Shaping a nanobody against a bacterial protein

The target was a penicillin-binding C-terminal domain-containing protein from an Elusimicrobiota bacterium, possibly just one domain of it.

Target sequence: MLKTETKLMPATPRTETSVTIDYPRPNEKVNPGHYAIRITATEGTSSVLVSIDGGEFLHCRQDAGYWWFDWQASTGRHSVVAKTGDGLTETRARRFEVLNGNHN

Starting nanobody (VHH): QVQLQESGGGLVQPGGSLRLSCAASGFIFSLSYVRWYRQAPGEEREFVAFIELETDITNYADSVKGRFTISRDNGKNTLYLQMNSLKPEDTAVYFCVAVDLDGRKSWGQGTQVTVSS

This is the structural model for those sequences.
């Protein structure tokens, strides 16, 4: 018999979840070496991952209310994308540039 | 939302070449980036190639680097994956996936590539 149990679950299922790349800022110029990418995600998010330059998605650590990815930045133009672990929310690419001695 | 349709798959002998196309249709907005994935039966989906469309930054899985090239034709809103020096282990269904500037993700239906002698 076909079941019509509604998925009506009143569990207020807002599909609004978000993940936002806080740092690097758009087109930020960064010195080579260690850089901590910071991401904000909707409270209750169980995991966040980042991909640098289209590479493998790697897990961020959670600390101090944010998600962090420690990265050894090499010289050149870079692009970072973040997503939630369930794959439902994924950012547009955030671009930035890593340059030696470029301090303004 | 953009809709994606892959094409260009088929049967080819080892050492051969194919070019896959990923055509975007529907309400086309600026895309942020596109990835190709592949999946063989019984395996997890595997990353193949990436292009970020504002900077042309590209990346490839190590298993295909030097053999595959991702590209785009701006006039046709089509992405390509040129696959050279194909090997039996490249046999899989290939999918393109796009993320637009609002962060919305779209998958194509996939196209089968079979490399067999």
């Amino acid at each position: 018999m076909l079941k019509t149990e509604t998925k009506l679950m009143p569990a207020t299922p807002r599909t609004e979840t978000s993940v936002t790349i806080d740092y690097p800022r758009p087109n930020e110029k960064v010195n080579p070496g260690h850089y901590a990418i910071r991401i904000t995600a909707t409270e209750g998010t169980s995991s966040v991952l980042v991909s640098i330059d289209g590479g493998e998605f790697l897990h961020c650590r959670q600390d101090a209310g944010y998600w962090w990815f420690d990265w050894q930045a090499s010289t050149g133009r870079h692009s970072v994308v973040a997503k939630t672990g369930d794959g439902l929310t994924e950012t547009r690419a955030r671009r930035f540039e890593v340059l030696n001695g470029n301090h303004n | 939302q953009v809709q994606l349709q892959e094409s260009g798959g088929g049967l080819v002998q080892p050492g051969g070449s194919l070019r896959l196309s990923c055509a975007a249709s529907g309400f086309i907005f600026s895309l942020s980036y596109v990835r190709w994935y592949r999946q063989a039966p019984g395996e997890e989906r595997e990353f193949v190639a990436f292009i970020e469309l504002e900077t042309d930054i590209t990346n490839y899985a190590d298993s295909v680097k030097g053999r595959f090239t991702i590209s785009r034709d701006n006039g046709k809103n089509t992405l390509y994956l040129q696959m050279n020096s194909l090997k039996p282990e490249d046999t899989a269904v290939y999918f393109c996936v796009a993320v637009d500037l609002d962060g919305r993700k779209s998958w194509g239906q996939g196209t089968q590539v079979t490399v067999s002698s």

The site on the target combined strand residues, including Ser51, Arg77, Ser79, Val81 and Arg95, with loops around Asp53 to Phe57 and Glu90 to Ala93. Numbering here runs sequentially along each chain and follows no antibody scheme. All structures and effects on binding were computed, not measured.

Round 1 changed the binder's aspartate 100 to isoleucine in CDR3, where it had only grazed target Arg92. Computed binding fell sharply, and the model could not place the variant reliably. So faint a contact did not explain the loss; Asp100 may have supported the loop's shape.

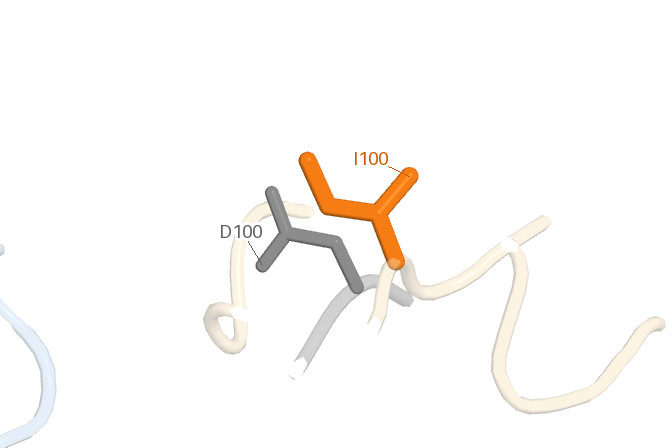
Aspartate 100 to isoleucine, with the old side chain gray and the new one orange; target residues, blue in close-ups, are too distant to appear here. Only one of the repeated predictions is pictured each time, with dashes for its possible hydrogen bonds; only those that persist from model to model count as bonds in the text.

Round 2 mutated leucine 101 to aspartate, replacing a CDR3 side chain that rested against target Arg92. Computed binding held about level, and the starting design remained the current lead. Asp101 scarcely reached Arg92, while binder Glu52 gained a salt bridge to target Arg95. Either the leucine's packing mattered little or that bridge compensated.

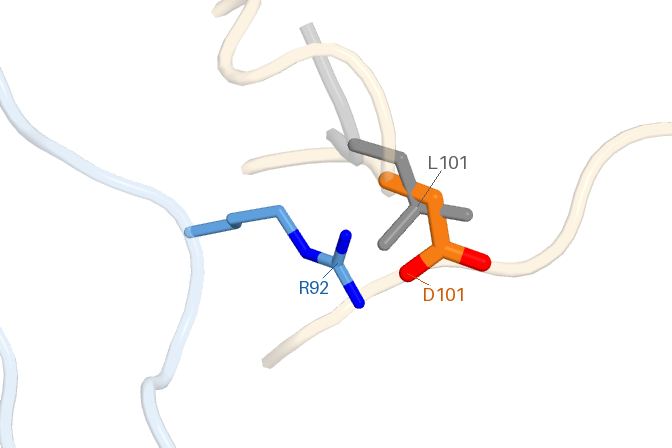
Leucine 101 to aspartate, beside target Arg92.

In round 3, phenylalanine 50 to glutamine removed a CDR2 ring lying against target Asp53 and Gly54. By the model, the variant was far less likely to bind. No dependable pose emerged, perhaps because a flexible polar chain could not replace a flat ring against this loop.

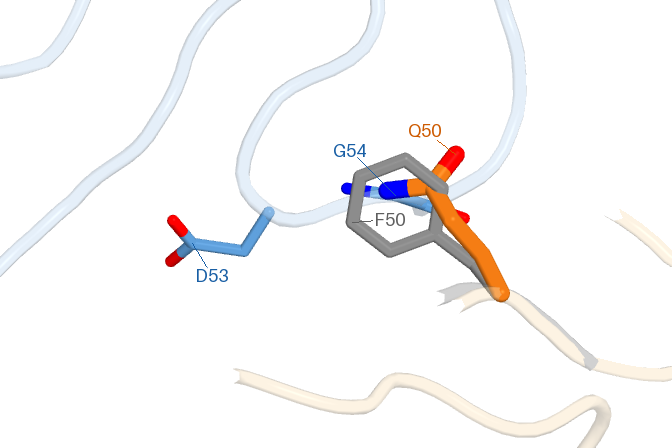
Phenylalanine 50 to glutamine, overlaid on the earlier pose with target Asp53 and Gly54.

Round 4 changed threonine 55 to asparagine in CDR2, where it had leaned on target Arg95. Computed binding went down. Asn55 lay against target Arg77 instead, suggesting that the branched threonine fitted better beside Arg95.

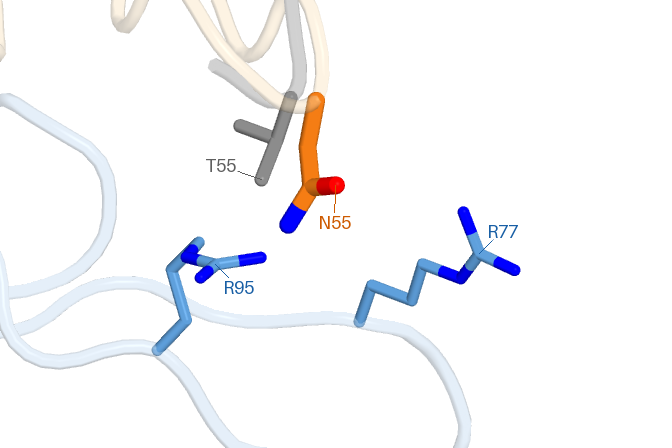
Threonine 55 to asparagine, with target Arg77 and Arg95.

Round 5 tried valine 99 to lysine, at a CDR3 position in faint contact with target Glu90 and Thr91. Computed binding dropped steeply. The complex had no reliable arrangement; despite the nearby glutamate, a long, charged side chain may have been hard to accommodate.

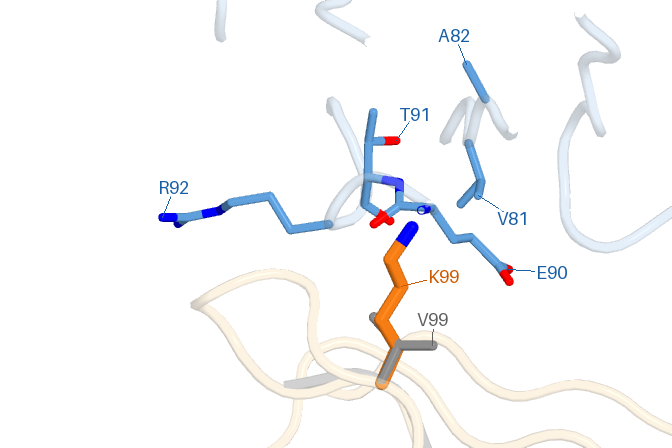
Valine 99 to lysine, overlaid on the earlier pose with target Val81, Ala82, Glu90, Thr91 and Arg92.

Round 6 mutated glycine 103 to alanine in CDR3, where it had brushed target Glu90 and Arg92. The model judged this variant more likely to bind, and it became the current lead. Ala103 settled against target Thr91. The added methyl group probably supplied useful packing, and may also have steadied the loop.

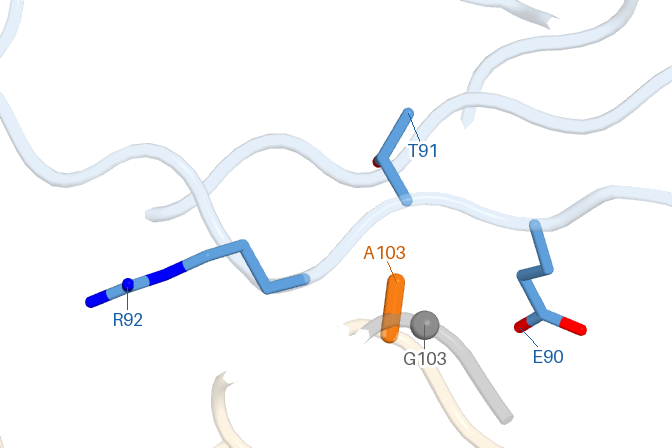
Glycine 103 to alanine, with target Glu90, Thr91 and Arg92.

With Ala103 carried forward, round 7 changed aspartate 100 to methionine, at the position skimming target Arg92. Computed binding declined. Met100 hardly met Arg92 either, and binder Arg35 lost a hydrogen bond to the backbone of target Gly54. As with isoleucine, a hydrophobic replacement seemed to disturb the interface indirectly.

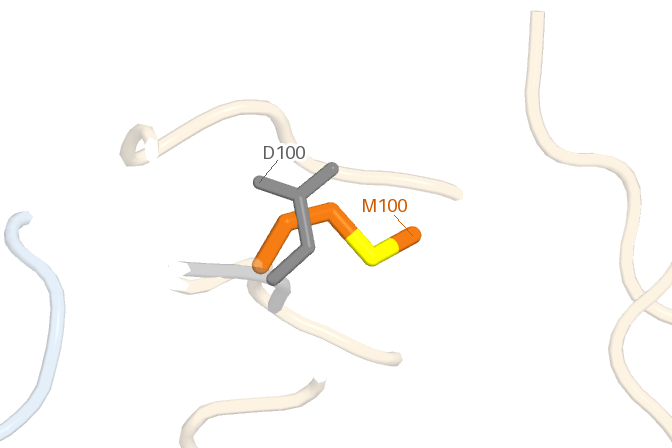
Aspartate 100 to methionine, with no target residue near enough to show.

Round 8 changed tyrosine 33 to threonine in CDR1. The tyrosine had nestled among target Val81, Glu90, Arg92 and Ala93, hydrogen bonding to Glu90 and the Thr91 backbone. Computed binding went down by a wide margin. Thr33 only grazed Val81, Glu90 and Ala93, apparently too short to fill the ring's place, and contacts gained elsewhere did not make up the loss.

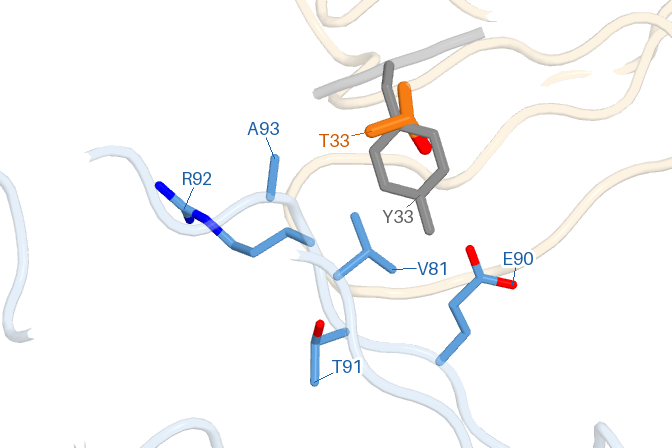
Tyrosine 33 to threonine, with target Val81 and Glu90 through Ala93.

Round 9 tested phenylalanine 50 to methionine, replacing the ring against target Asp53 and Gly54. The variant was much less likely to bind, by the model, and had no trustworthy pose. Together with glutamine, this suggested that the position needed aromatic shape as well as hydrophobicity.

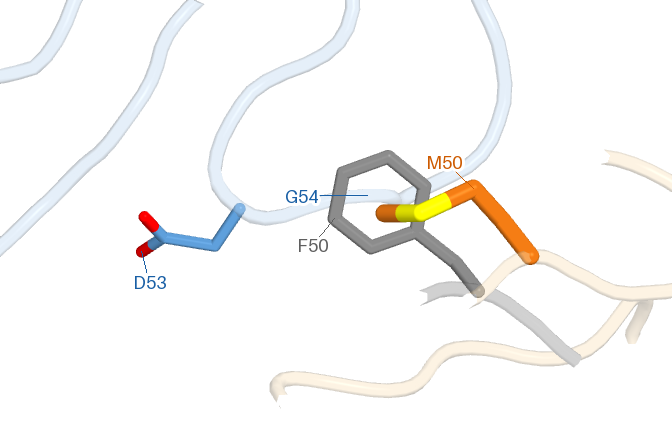
Phenylalanine 50 to methionine, beside target Asp53 and Gly54.

In round 10, serine 32 to glycine removed a CDR1 side chain at a position that touched target Arg92 and hydrogen bonded to the Ala93 backbone. A large fall in computed binding followed. Gly32 held no lasting contact, and although hydrogen bonds appeared elsewhere, CDR2 lost packing against target Arg77, Ala93 and Arg95. The small hydroxyl may have helped align both binder loops.

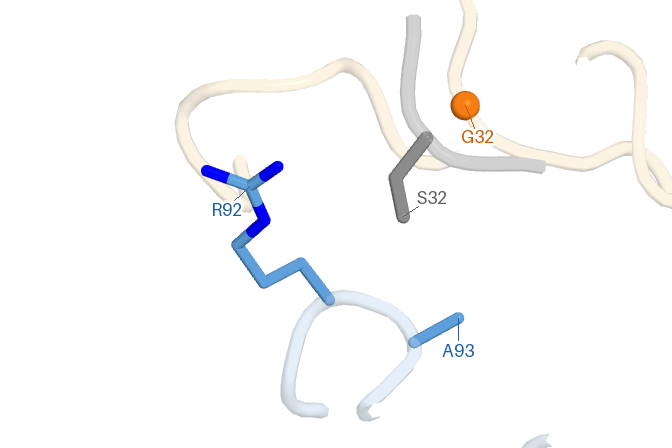
Serine 32 to glycine, with target Arg92 and Ala93.

Round 11 mutated glutamate 52 to leucine in CDR2, where it had rested on target Ala93. Computed binding was essentially unchanged, and the mutation was not kept. Leu52 lay against target Arg95. Binder Arg35, Phe47 and Val99 gained contacts while Thr55 and Ile57 lost some, so the changes may have cancelled out.

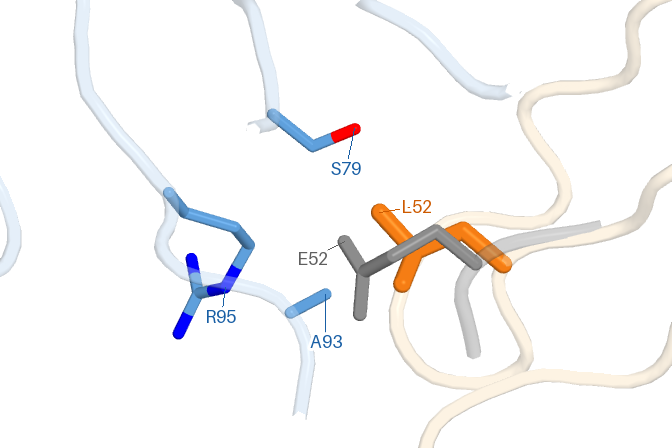
Glutamate 52 to leucine, with target Ser79, Ala93 and Arg95.

Round 12 changed arginine 104 to leucine, at a CDR3 position with no persistent target contact. The model found the variant about as likely to bind, so the current lead stood. Leu104 also found no steady partner, suggesting that this side chain contributed little.

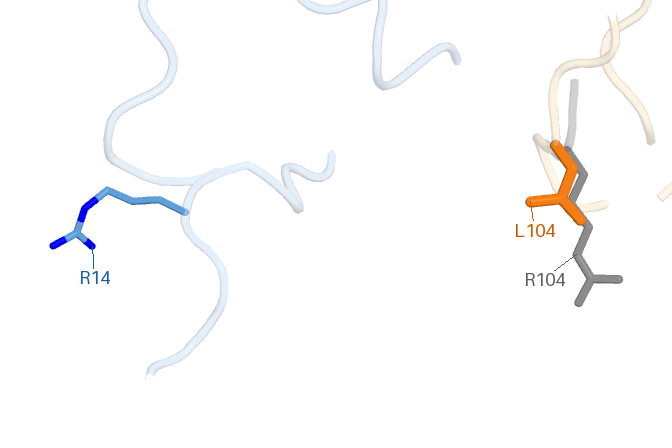
Arginine 104 to leucine, with target Arg14.

Round 13 tried leucine 101 to proline. In the current lead, Leu101 lay against target Arg92 and hydrogen bonded to it through its own backbone. Computed binding plunged, leaving no convincing pose. Proline restricts the backbone and lacks an amide hydrogen; since aspartate had been tolerated earlier, backbone geometry probably mattered more here than the side chain.

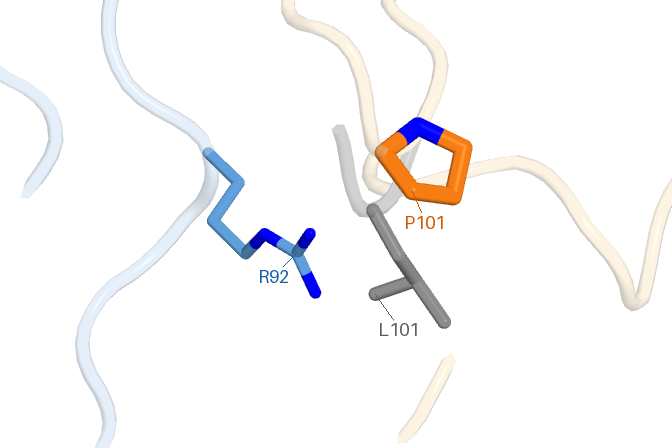
Leucine 101 to proline, beside target Arg92.

Round 14 changed glutamate 52 to aspartate, shortening the side chain that touched target Ala93. Computed binding went up, and this variant became the current lead. Asp52 sat against target Ser79 and Arg95, forming a hydrogen bond to the serine and a salt bridge to the arginine. Binder Ser32 also gained hydrogen bonds to Arg95, though binder Leu101 lost its packing on Arg92. The shorter acid apparently positioned its charge better than glutamate, making polar contacts that leucine could not.

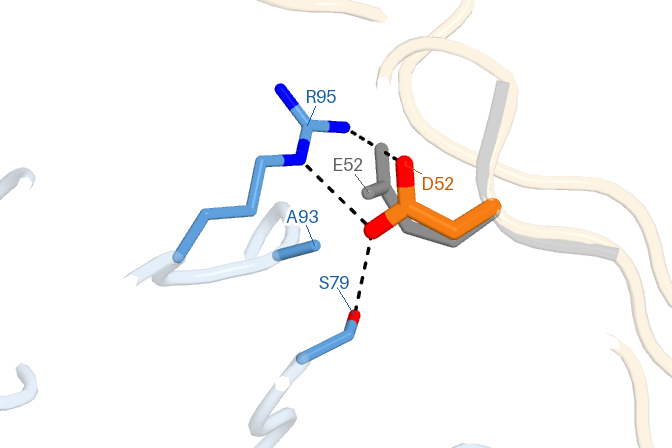
Glutamate 52 to aspartate, with target Ser79, Ala93 and Arg95.

With Asp52 and Ala103 in place, round 15 mutated arginine 35 to tyrosine in CDR1. The arginine had hydrogen bonded to target Ser51 and lain against Phe57. By the model, binding became far less likely. The variant could not be placed with confidence, perhaps because a rigid ring could not reproduce arginine's reach and hydrogen bonding.

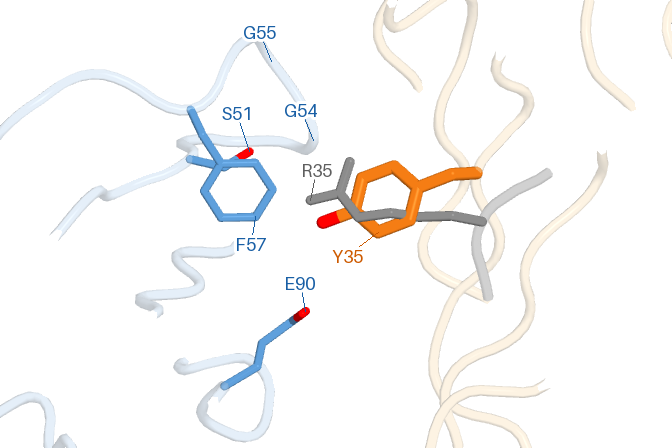
Arginine 35 to tyrosine, with target Ser51, Gly54, Gly55, Phe57 and Glu90.

Round 16 changed isoleucine 57 to leucine in CDR2, where it had fitted against target Asp53, Arg77, His78 and Ser79. Computed binding decreased. Leu57 retained only Asp53, while binder Asp52 and Thr55 lost packing on target Ser79 and Arg95, respectively. Since these side chains are isomers, the position of the branch was the likely cause.

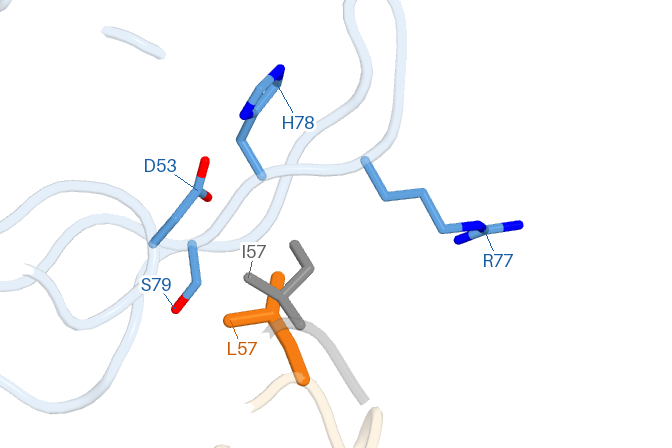
Isoleucine 57 to leucine, with target Asp53, Arg77, His78 and Ser79.

Round 17 tested tyrosine 33 to methionine, replacing the residue that sat among target Val81, Glu90, Arg92 and Ala93 and hydrogen bonded to Glu90 and Thr91. Computed binding fell heavily, and no reliable complex emerged. As with threonine, the probable cause was the loss of both ring packing and well-placed hydrogen bonds.

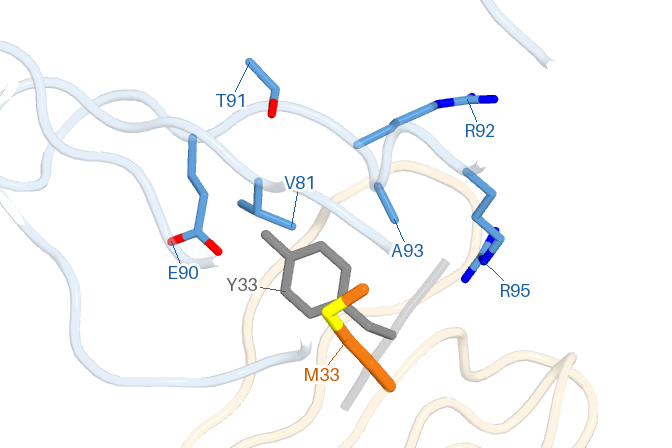
Tyrosine 33 to methionine, with target Val81, Glu90 through Ala93, and Arg95.

The best design overall came from round 14 and combined glycine 103 to alanine with glutamate 52 to aspartate. By the model, it was far more likely to bind than the starting nanobody, and its interface was predicted with confidence.

Final sequence: QVQLQESGGGLVQPGGSLRLSCAASGFIFSLSYVRWYRQAPGEEREFVAFIDLETDITNYADSVKGRFTISRDNGKNTLYLQMNSLKPEDTAVYFCVAVDLDARKSWGQGTQVTVSS

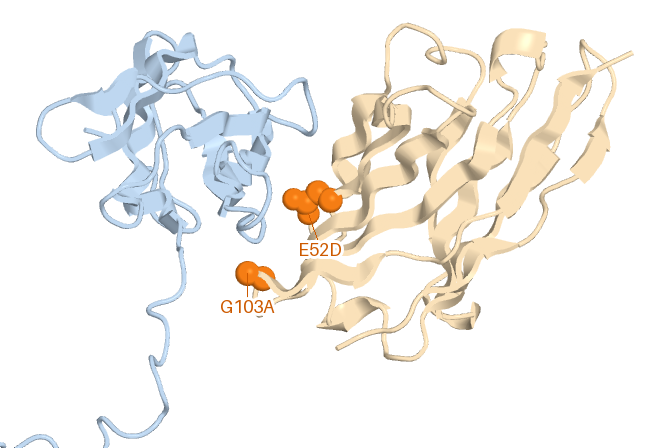
The whole final complex, with the target pale blue, the binder pale orange, and the Asp52 and Ala103 side chains as orange spheres.

Against this target, the predictions favored a binder with aromatic rings at Tyr33, facing target Val81 and the Glu90 loop, and at Phe50, against target Asp53 and Gly54. They favored polar support from a small hydroxyl at Ser32, a long hydrogen bond donor at Arg35, and a short acid at Asp52, reaching target Ser79 and Arg95. The binder's beta-branched Thr55 and Ile57 suited the patch around target Arg77, and its small Ala103 suited target Thr91.

The predictions argued against replacing either binder ring with the nonaromatic residues tried, stripping Ser32 to glycine, or putting tyrosine at 35. In CDR3, they disfavored lysine at 99, hydrophobic replacements for Asp100 and proline at 101, even though positions 99 and 100 had made little direct contact with the target.